Interviewer: The target is a bacterial immunity protein of the Rap1a/Tai family, with this sequence: MATSIFRAITKIFLMAITGSAVADGNKLLDQCQTAVQIMDGQNNFNNIEAVKLGQCLGFAAGVKNTLMIMSVPSPVKICWPEEGVSNGQAARILHKYLKDNPQKLHEDETLLAMLSMSEAFACN

The starting binder is a nanobody: QVQLVESGGGLVQAGGTLKLSCAASGSISRFFYMAWYRQAPGKQRELVASILGSGSITYADSVKGRFTISKDNAENTLYLRMNSLKPEDTAVYYCKAARLSSNRISEYWGQGTQVTVSS

Backbone model:
């Protein structure tokens, strides 16, 4: 009785650990494989494939341009909350910053996005 | 394609003031980054002060409170006002600008202007 319960608890514990969400490259590879096929001349694609194209290009552009801006030695300082920031929260912060600062919209979009986070999560 | 030309350097006594100018041959509103660097004899080039496009300004600790960076988009000129100059501020001062085109970063440097602070 006790030994069988211990094995069941161990299996459940392992399944819970293996069930943890991990942001890895498999989803990104699938998105970017679709994106490359479309860019290489695939003319027939559905709405799901169009979303994957946008996801891949947006992710690649965002990372590339952030790294380019970070090549200068004037870093943008951000103090992230310990509980983290969801993608939805980040999107709302960015939208509000752009809406509130129409006089800055001629500036580089990646720099504006970086500054929106720095303002929302300012360091003391 | 963009040329940066520094001016305003010279010899000054300790405690003195200088104002450096960096004139650009094109619009500076296109640069996401403009900065002043300096290089003293036998030392590596170091950042003095910088502006990120929307006016985020950074100073090296050694110049905080004494130096002021600014820019004038109408005149296409970056400035460095240097107050309370010390002999250790003696260096060649360089203007740097950077812009992001669709697929690359482009960086531009001036030729430098000498600042000498005598004791």
């Amino acid at each position: 009785m006790a030994t069988s319960i211990f094995r069941a608890i161990t299996k459940i514990f392992l399944m819970a650990i293996t069930g943890s969400a991990v942001a890895d490259g498999n989803k990104l590879l699938d998105q970017c494989q679709t994106a490359v096929q479309i860019m290489d001349g695939q003319n027939n694609f559905n709405n799901i494939e169009a979303v994957k194209l946008g996801q891949c290009l947006g992710f690649a552009a965002g990372v590339k341009n952030t790294l380019m801006i970070m090549s200068v030695p004037s870093p943008v300082k951000i103090c992230w909350p310990e509980e983290g920031v969801s993608n939805g929260q980040a999107a709302r912060i960015l939208h509000k910053y752009l809406k509130d600062n129409p006089q800055k919209l001629h500036e580089d979009e990646t720099l504006l996005a970086m500054l929106s986070m720095s303002e929302a999560f300012a360091c003391n | 394609q963009v040329q940066l030309v520094e001016s305003g350097g010279g010899l000054v006594q300790a405690g003195g003031t200088l104002k450096l100018s960096c004139a650009a041959s094109g619009s500076i509103s296109r640069f996401f980054y403009m900065a002043w660097y300096r290089q003293a004899p036998g030392k590596q080039r170091e950042l003095v002060a910088s502006i990120l496009g929307s006016g985020s300004i950074t100073y090296a600790d050694s110049v905080k409170g004494r130096f002021t960076i600014s820019k004038d988009n109408a005149e296409n000129t970056l400035y460095l006002r240097m107050n309370s100059l010390k002999p250790e501020d003696t260096a060649v001062y360089y203007c740097k600008a950077a812009r992001l085109s669709s697929n690359r970063i482009s960086e531009y440097w001036g030729q430098g202007t000498q600042v000498t602070v005598s004791s």

What is the site like?

Designer: On the target, it takes in a helical stretch from K64 to S71, a loop from V72 to V76, and a mostly helical region from K104 to L115. Both chains are numbered sequentially, with no antibody scheme. Every structure and change in binding here is computed, not measured.

Interviewer: Would you keep or drop a mutant with L100K and I105Y, in the binder's CDR3 loop?

Designer: Keep it; predicted binding improves, and it becomes the current lead. The starting nanobody has no reliable pose. Now K100 forms a salt bridge with target D108, hydrogen-bonds to N65 and lies against M68 and I69, while Y105 rests on target M68 and S71. Lysine's greasy stem and charged tip seem suited to this mixed surface, though either mutation could be responsible.

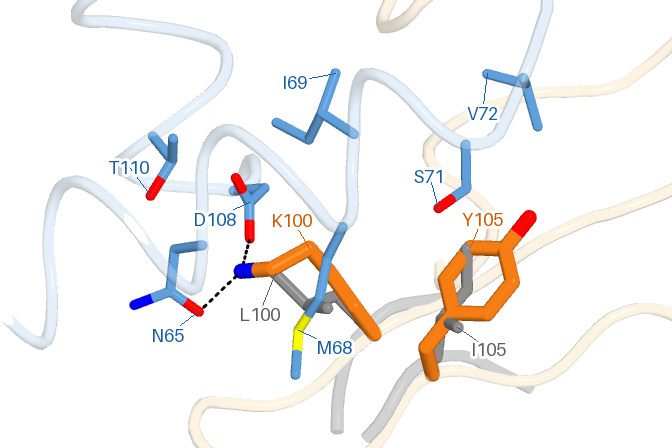
L100K and I105Y near target N65, M68, S71 and D108, with old side chains gray, new ones orange and target residues blue. In every panel, a dashed line is a polar contact in that particular model; some don't hold up in repeat predictions, and the text doesn't count them.

Interviewer: Do G53I and T58L in CDR2, with K100S, push affinity up or down?

Designer: Far down, in the prediction. No dependable pose remains. Binder G53 and T58 only graze the target in the current lead, and serine probably cannot replace lysine's reach to target D108, but the three effects can't be separated.

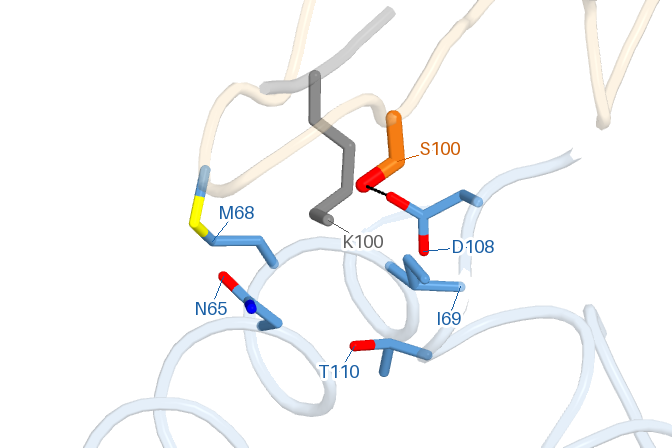
K100S with target N65, M68, I69 and D108.

Interviewer: Does T58S with K100H help or hurt?

Designer: Neither; predicted binding is about the same, so the current lead stays. S58 loses a faint touch on target P75. H100 lacks the salt bridge, but hydrogen-bonds to target N65 and D108 and still covers M68 and I69. That suggests hydrogen bonding can substitute for the charge pair.

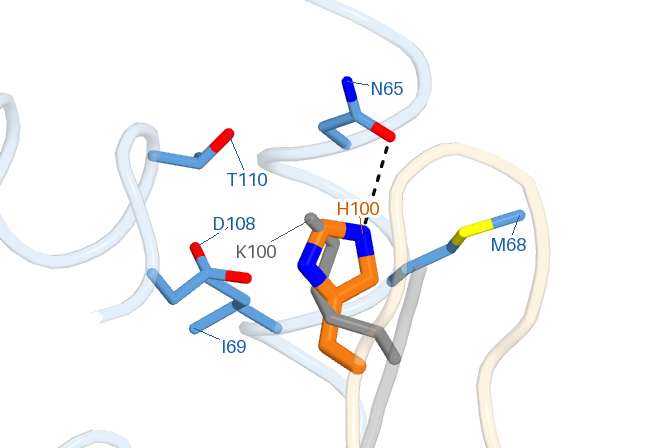
K100H beside target N65, M68, I69 and D108.

Interviewer: Is A98I, in CDR3, a neutral change?

Designer: No, it's predicted to be very detrimental. The alanine just brushes target V72, and with isoleucine the nanobody has no convincing placement. I infer there is too little room for a larger, branched side chain.

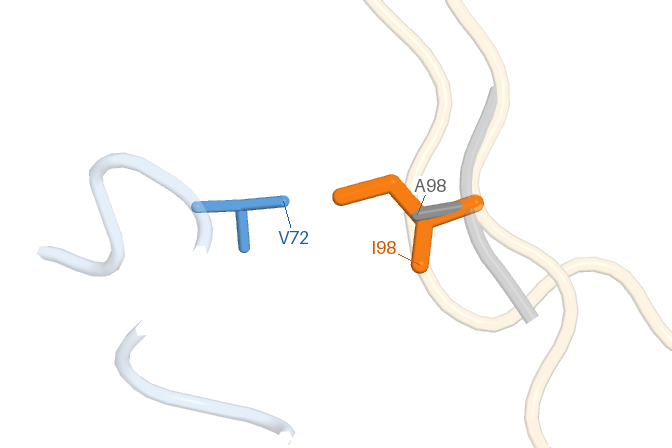
A98I laid onto the earlier design's pose, beside target V72.

Interviewer: Do K100F and Y105I make the binder stickier?

Designer: No, far less sticky, as modelled. The pose becomes uncertain. Phenylalanine cannot make lysine's polar bonds to target N65 and D108, and the return to isoleucine removes the ring lying on target M68 and S71. Either loss may matter.

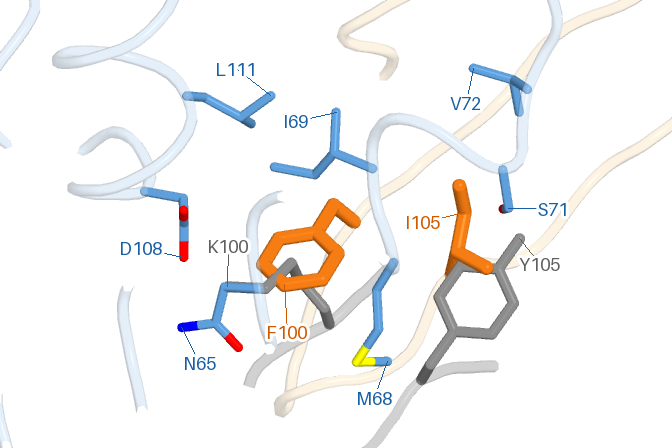
K100F and Y105I with target N65, M68, S71 and D108.

Interviewer: Would you keep a mutant pairing S54E, in CDR2, with K100E?

Designer: Drop it; predicted binding suffers badly. In the current lead, S54 hydrogen-bonds to target E107 and K100 pairs with target D108. The mutant has no trustworthy pose, plausibly because both glutamates would face negative charges.

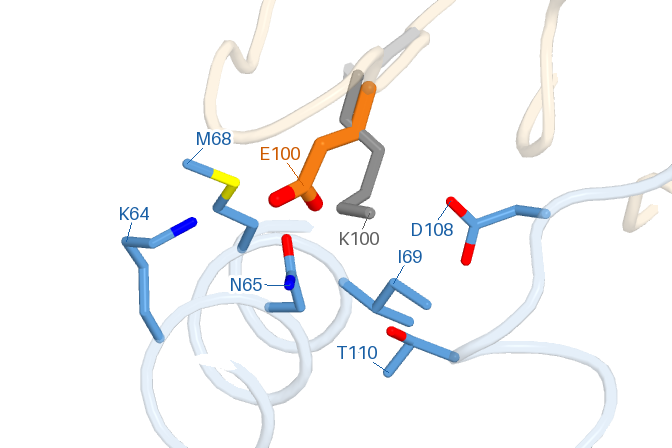
K100E laid onto the earlier design's pose, near target K64, N65 and D108.

Interviewer: Which way does Y105G move affinity?

Designer: Sharply down, by the prediction. Glycine leaves no side chain to rest on target M68 and S71, and no clear pose survives. Since this mutation comes alone, it suggests the tyrosine matters, though added loop flexibility could contribute.

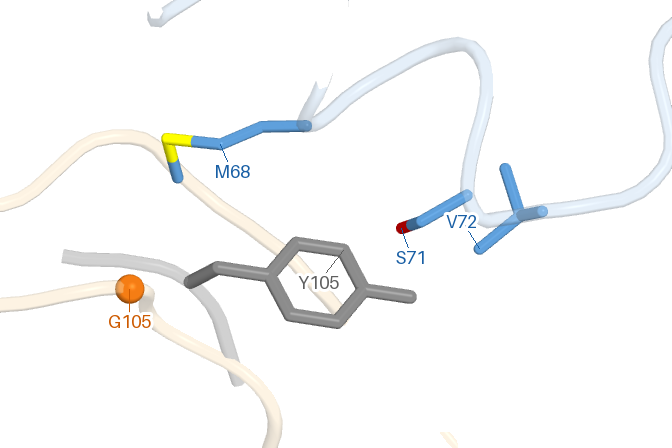
Y105G with target M68, S71 and V72.

Interviewer: Do F32M in CDR1 and S102E in CDR3 help or hurt?

Designer: They hurt predicted binding severely. In the current lead, F32 sits against target I69 and V72, and S102 makes a backbone hydrogen bond to target K64. The mutant can't be placed reliably. Methionine may fit worse than a flat ring, or glutamate may disturb the loop.

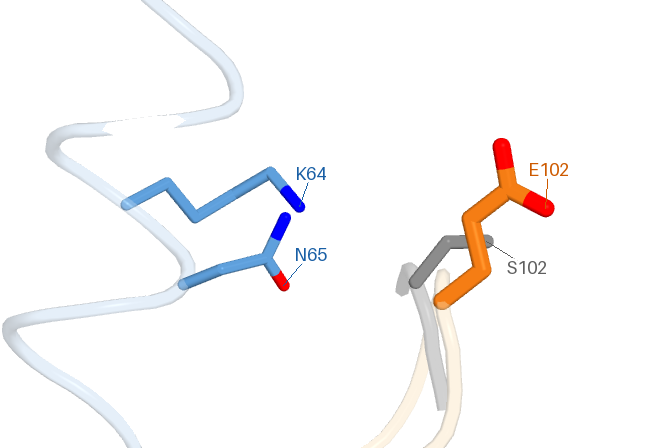
S102E laid onto the earlier design's pose, by target K64 and N65.

Interviewer: Are S56I and T58H, both in CDR2, neutral for binding?

Designer: No, they're predicted to be beneficial, and both join the current lead. S56 has no stable contact, whereas I56 meets target L115. H58 rests against target P75, which threonine only skims. Both seem to cover more nonpolar surface, so neither gets sole credit.

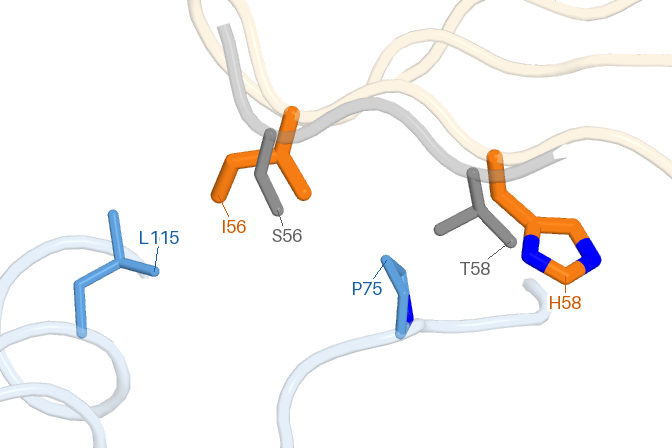
S56I and T58H with target P75 and L115.

Interviewer: Is the binder stickier with S54E plus R104W in CDR3?

Designer: No, it's expected to be much less sticky. Binder S54 hydrogen-bonds to target E107 and binder R104 grazes target M68, but the mutant has no settled pose. Repulsion between glutamates is again plausible, although the bulky tryptophan could also be responsible.

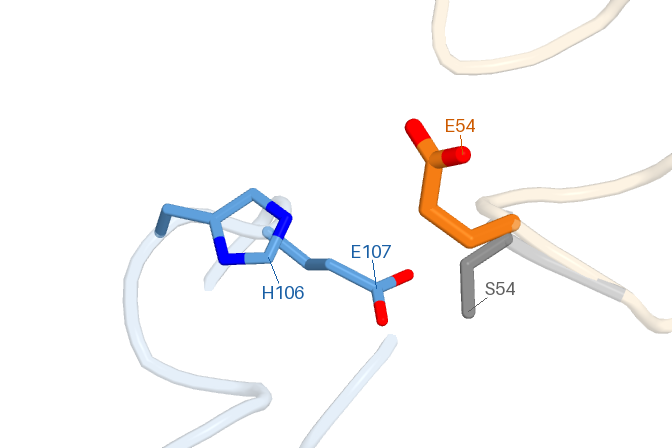
S54E beside target H106 and E107.

Interviewer: Keep or drop F32L with L52N in CDR2?

Designer: Drop it; computed binding suffers greatly. The current lead sets F32 against target I69 and V72, and L52 against target L111. The mutant lacks a credible pose, perhaps because shrinking one side chain and making the other polar weakens hydrophobic packing.

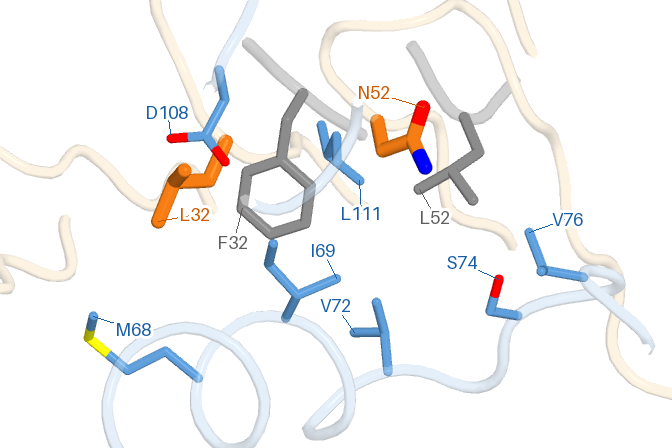
F32L and L52N with target I69, V72 and L111.

Interviewer: Do H58I and E107D, the latter in the binder's CDR3, send affinity up or down?

Designer: Well down, the prediction says. Yet a pose remains: I58 touches target S74 as well as P75, and binder Y33 gains target P73. Meanwhile, binder residue 107 loses its light touch on target S71 and V72, and K100 loses its hydrogen bond to target N65. These modest shifts don't explain so large a fall.

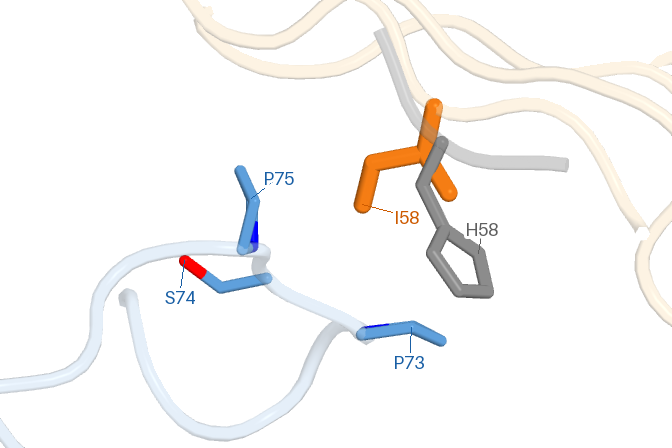
H58I with target P73, S74 and P75.

Interviewer: Does combining Y33F, G53P and S102N, one in each CDR, help or hurt?

Designer: It hurts modelled binding a great deal. In the current lead, Y33 leans on target V72, G53 skims target E107 and L111, and S102 has its backbone bond to target K64. The mutant's placement is unresolved. Proline might distort CDR2, but nothing isolates it.

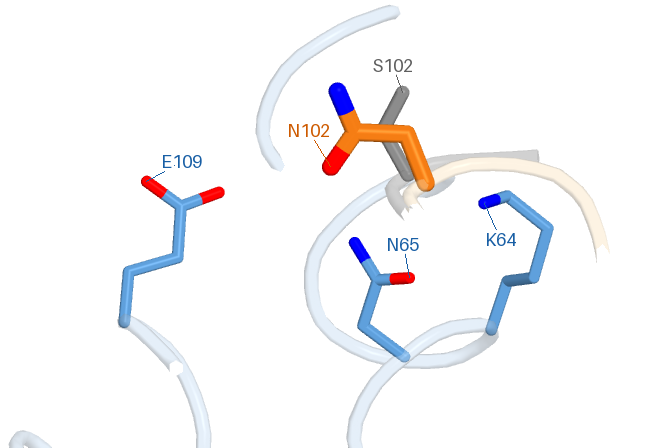
S102N near target K64, N65 and E109.

Interviewer: Is F32T with N103D, in CDR3, neutral?

Designer: No, it's strongly detrimental in the prediction. No reliable pose emerges. Threonine probably can't cover target I69 and V72 as phenylalanine does, while N103 only brushes target K64 and M68. Every mutant replacing F32 fares badly, though each carries another mutation.

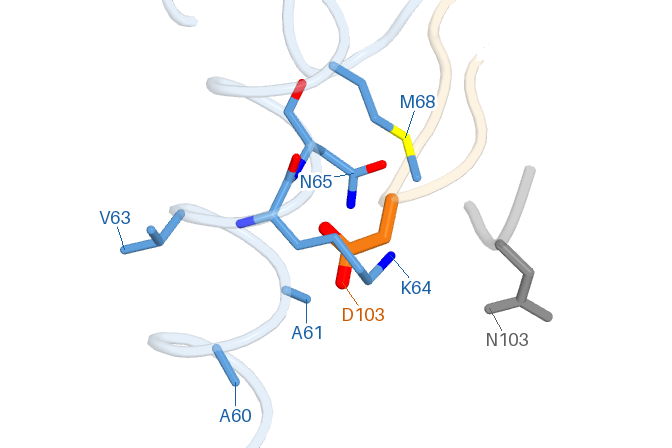
N103D laid onto the earlier design's pose, near target K64, N65 and M68.

Interviewer: Do R30S in CDR1 and G55L in CDR2 make it stickier?

Designer: No, far less sticky, as computed. Neither R30 nor G55 holds a steady contact in the current lead, yet the mutant has no dependable pose. The contacts offer no explanation.

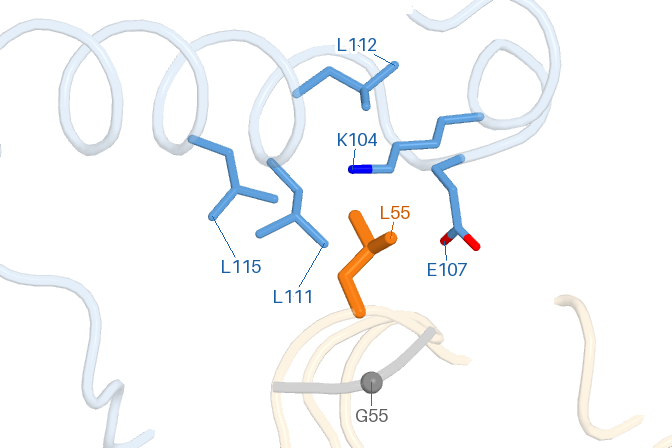
G55L with target K104, E107, L111 and L115.

Interviewer: Would you keep a mutant with R30S, L52Y and N103Y?

Designer: Keep it; predicted binding improves, and all three enter the current lead. Where L52 lies against target L111, Y52 hydrogen-bonds to the backbone of target P73 and rests on P75. Binder Y33 also gains target P73, while S54 loses a hydrogen bond to target E107. Residue 30 still has no stable contact, and residue 103 still only grazes target K64 and M68. Y52's ring and hydroxyl look well matched to the proline-bearing loop, but its share is an inference.

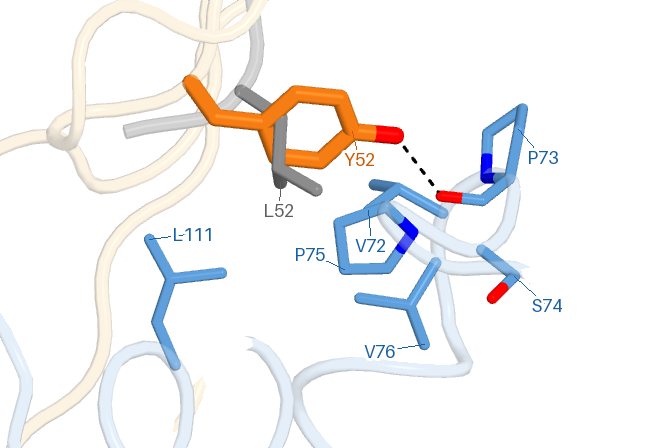
L52Y with target P73, P75 and L111.

Interviewer: Does G55L alone push affinity up or down from here?

Designer: Up, in the prediction, so it's carried forward. Glycine has no lasting contact, whereas leucine lies against target K104, E107, L111 and L115, probably burying nonpolar surface. Binder H58 gains a hydrogen bond to target P75's backbone, though K100 loses its packing against target N65 and D108. The earlier mutant with G55L also has R30S, so the different outcome appears to depend on Y52, Y103 or both.

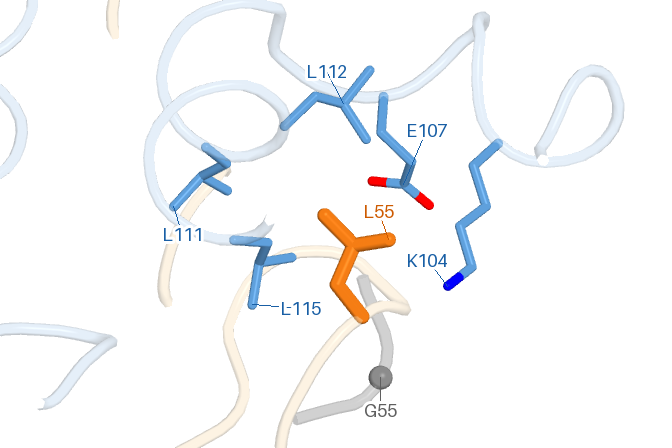
G55L among target K104, E107, L111, L112 and L115.

Interviewer: Which design comes out best overall?

Designer: This one, carrying R30S, L52Y, G55L, S56I, T58H, L100K, N103Y and I105Y. It is predicted to bind far better than the start, with a confidently modelled interface. Its sequence is: QVQLVESGGGLVQAGGTLKLSCAASGSISSFFYMAWYRQAPGKQRELVASIYGSLIIHYADSVKGRFTISKDNAENTLYLRMNSLKPEDTAVYYCKAARKSSYRYSEYWGQGTQVTVSS

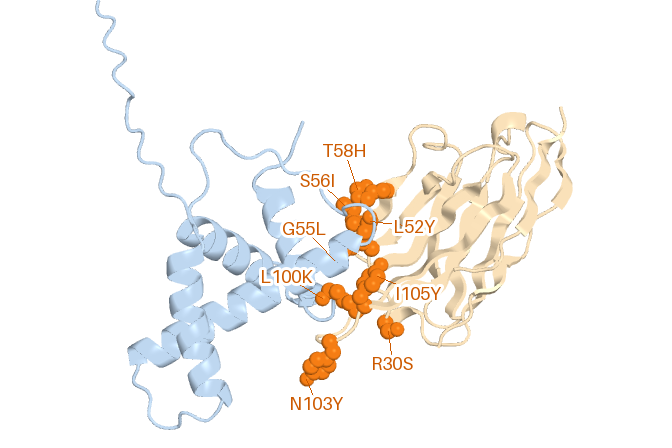
The whole final complex, with the target pale blue, the binder pale orange and side chains that differ from the start as orange spheres.

Interviewer: So what does this target want from a binder?

Designer: In CDR3, the predictions favor a residue at 100 that packs against target M68 and I69 while bonding to D108: lysine, or apparently histidine. They favor tyrosine at 105 over target M68 and S71, a small residue at 98, and serine at 102, with its backbone bond to target K64.

Around target I69 and the V72 to P75 loop, they favor rings: binder F32, Y33, Y52 and H58, the last two also hydrogen-bonding to the target's backbone. Framework L47 adds packing against target P73. Aliphatic side chains at binder 55 and 56 cover the patch around target L111 and L115, although L55 helps only in the design with Y52 and Y103.

The predictions argue against bulk at binder 98 and glycine at 105. Less certainly, because those mutations come in combinations, they disfavor losing the ring at 32, putting serine or phenylalanine at 100, and placing acids at 54 or 100, opposite the target's E107 and D108.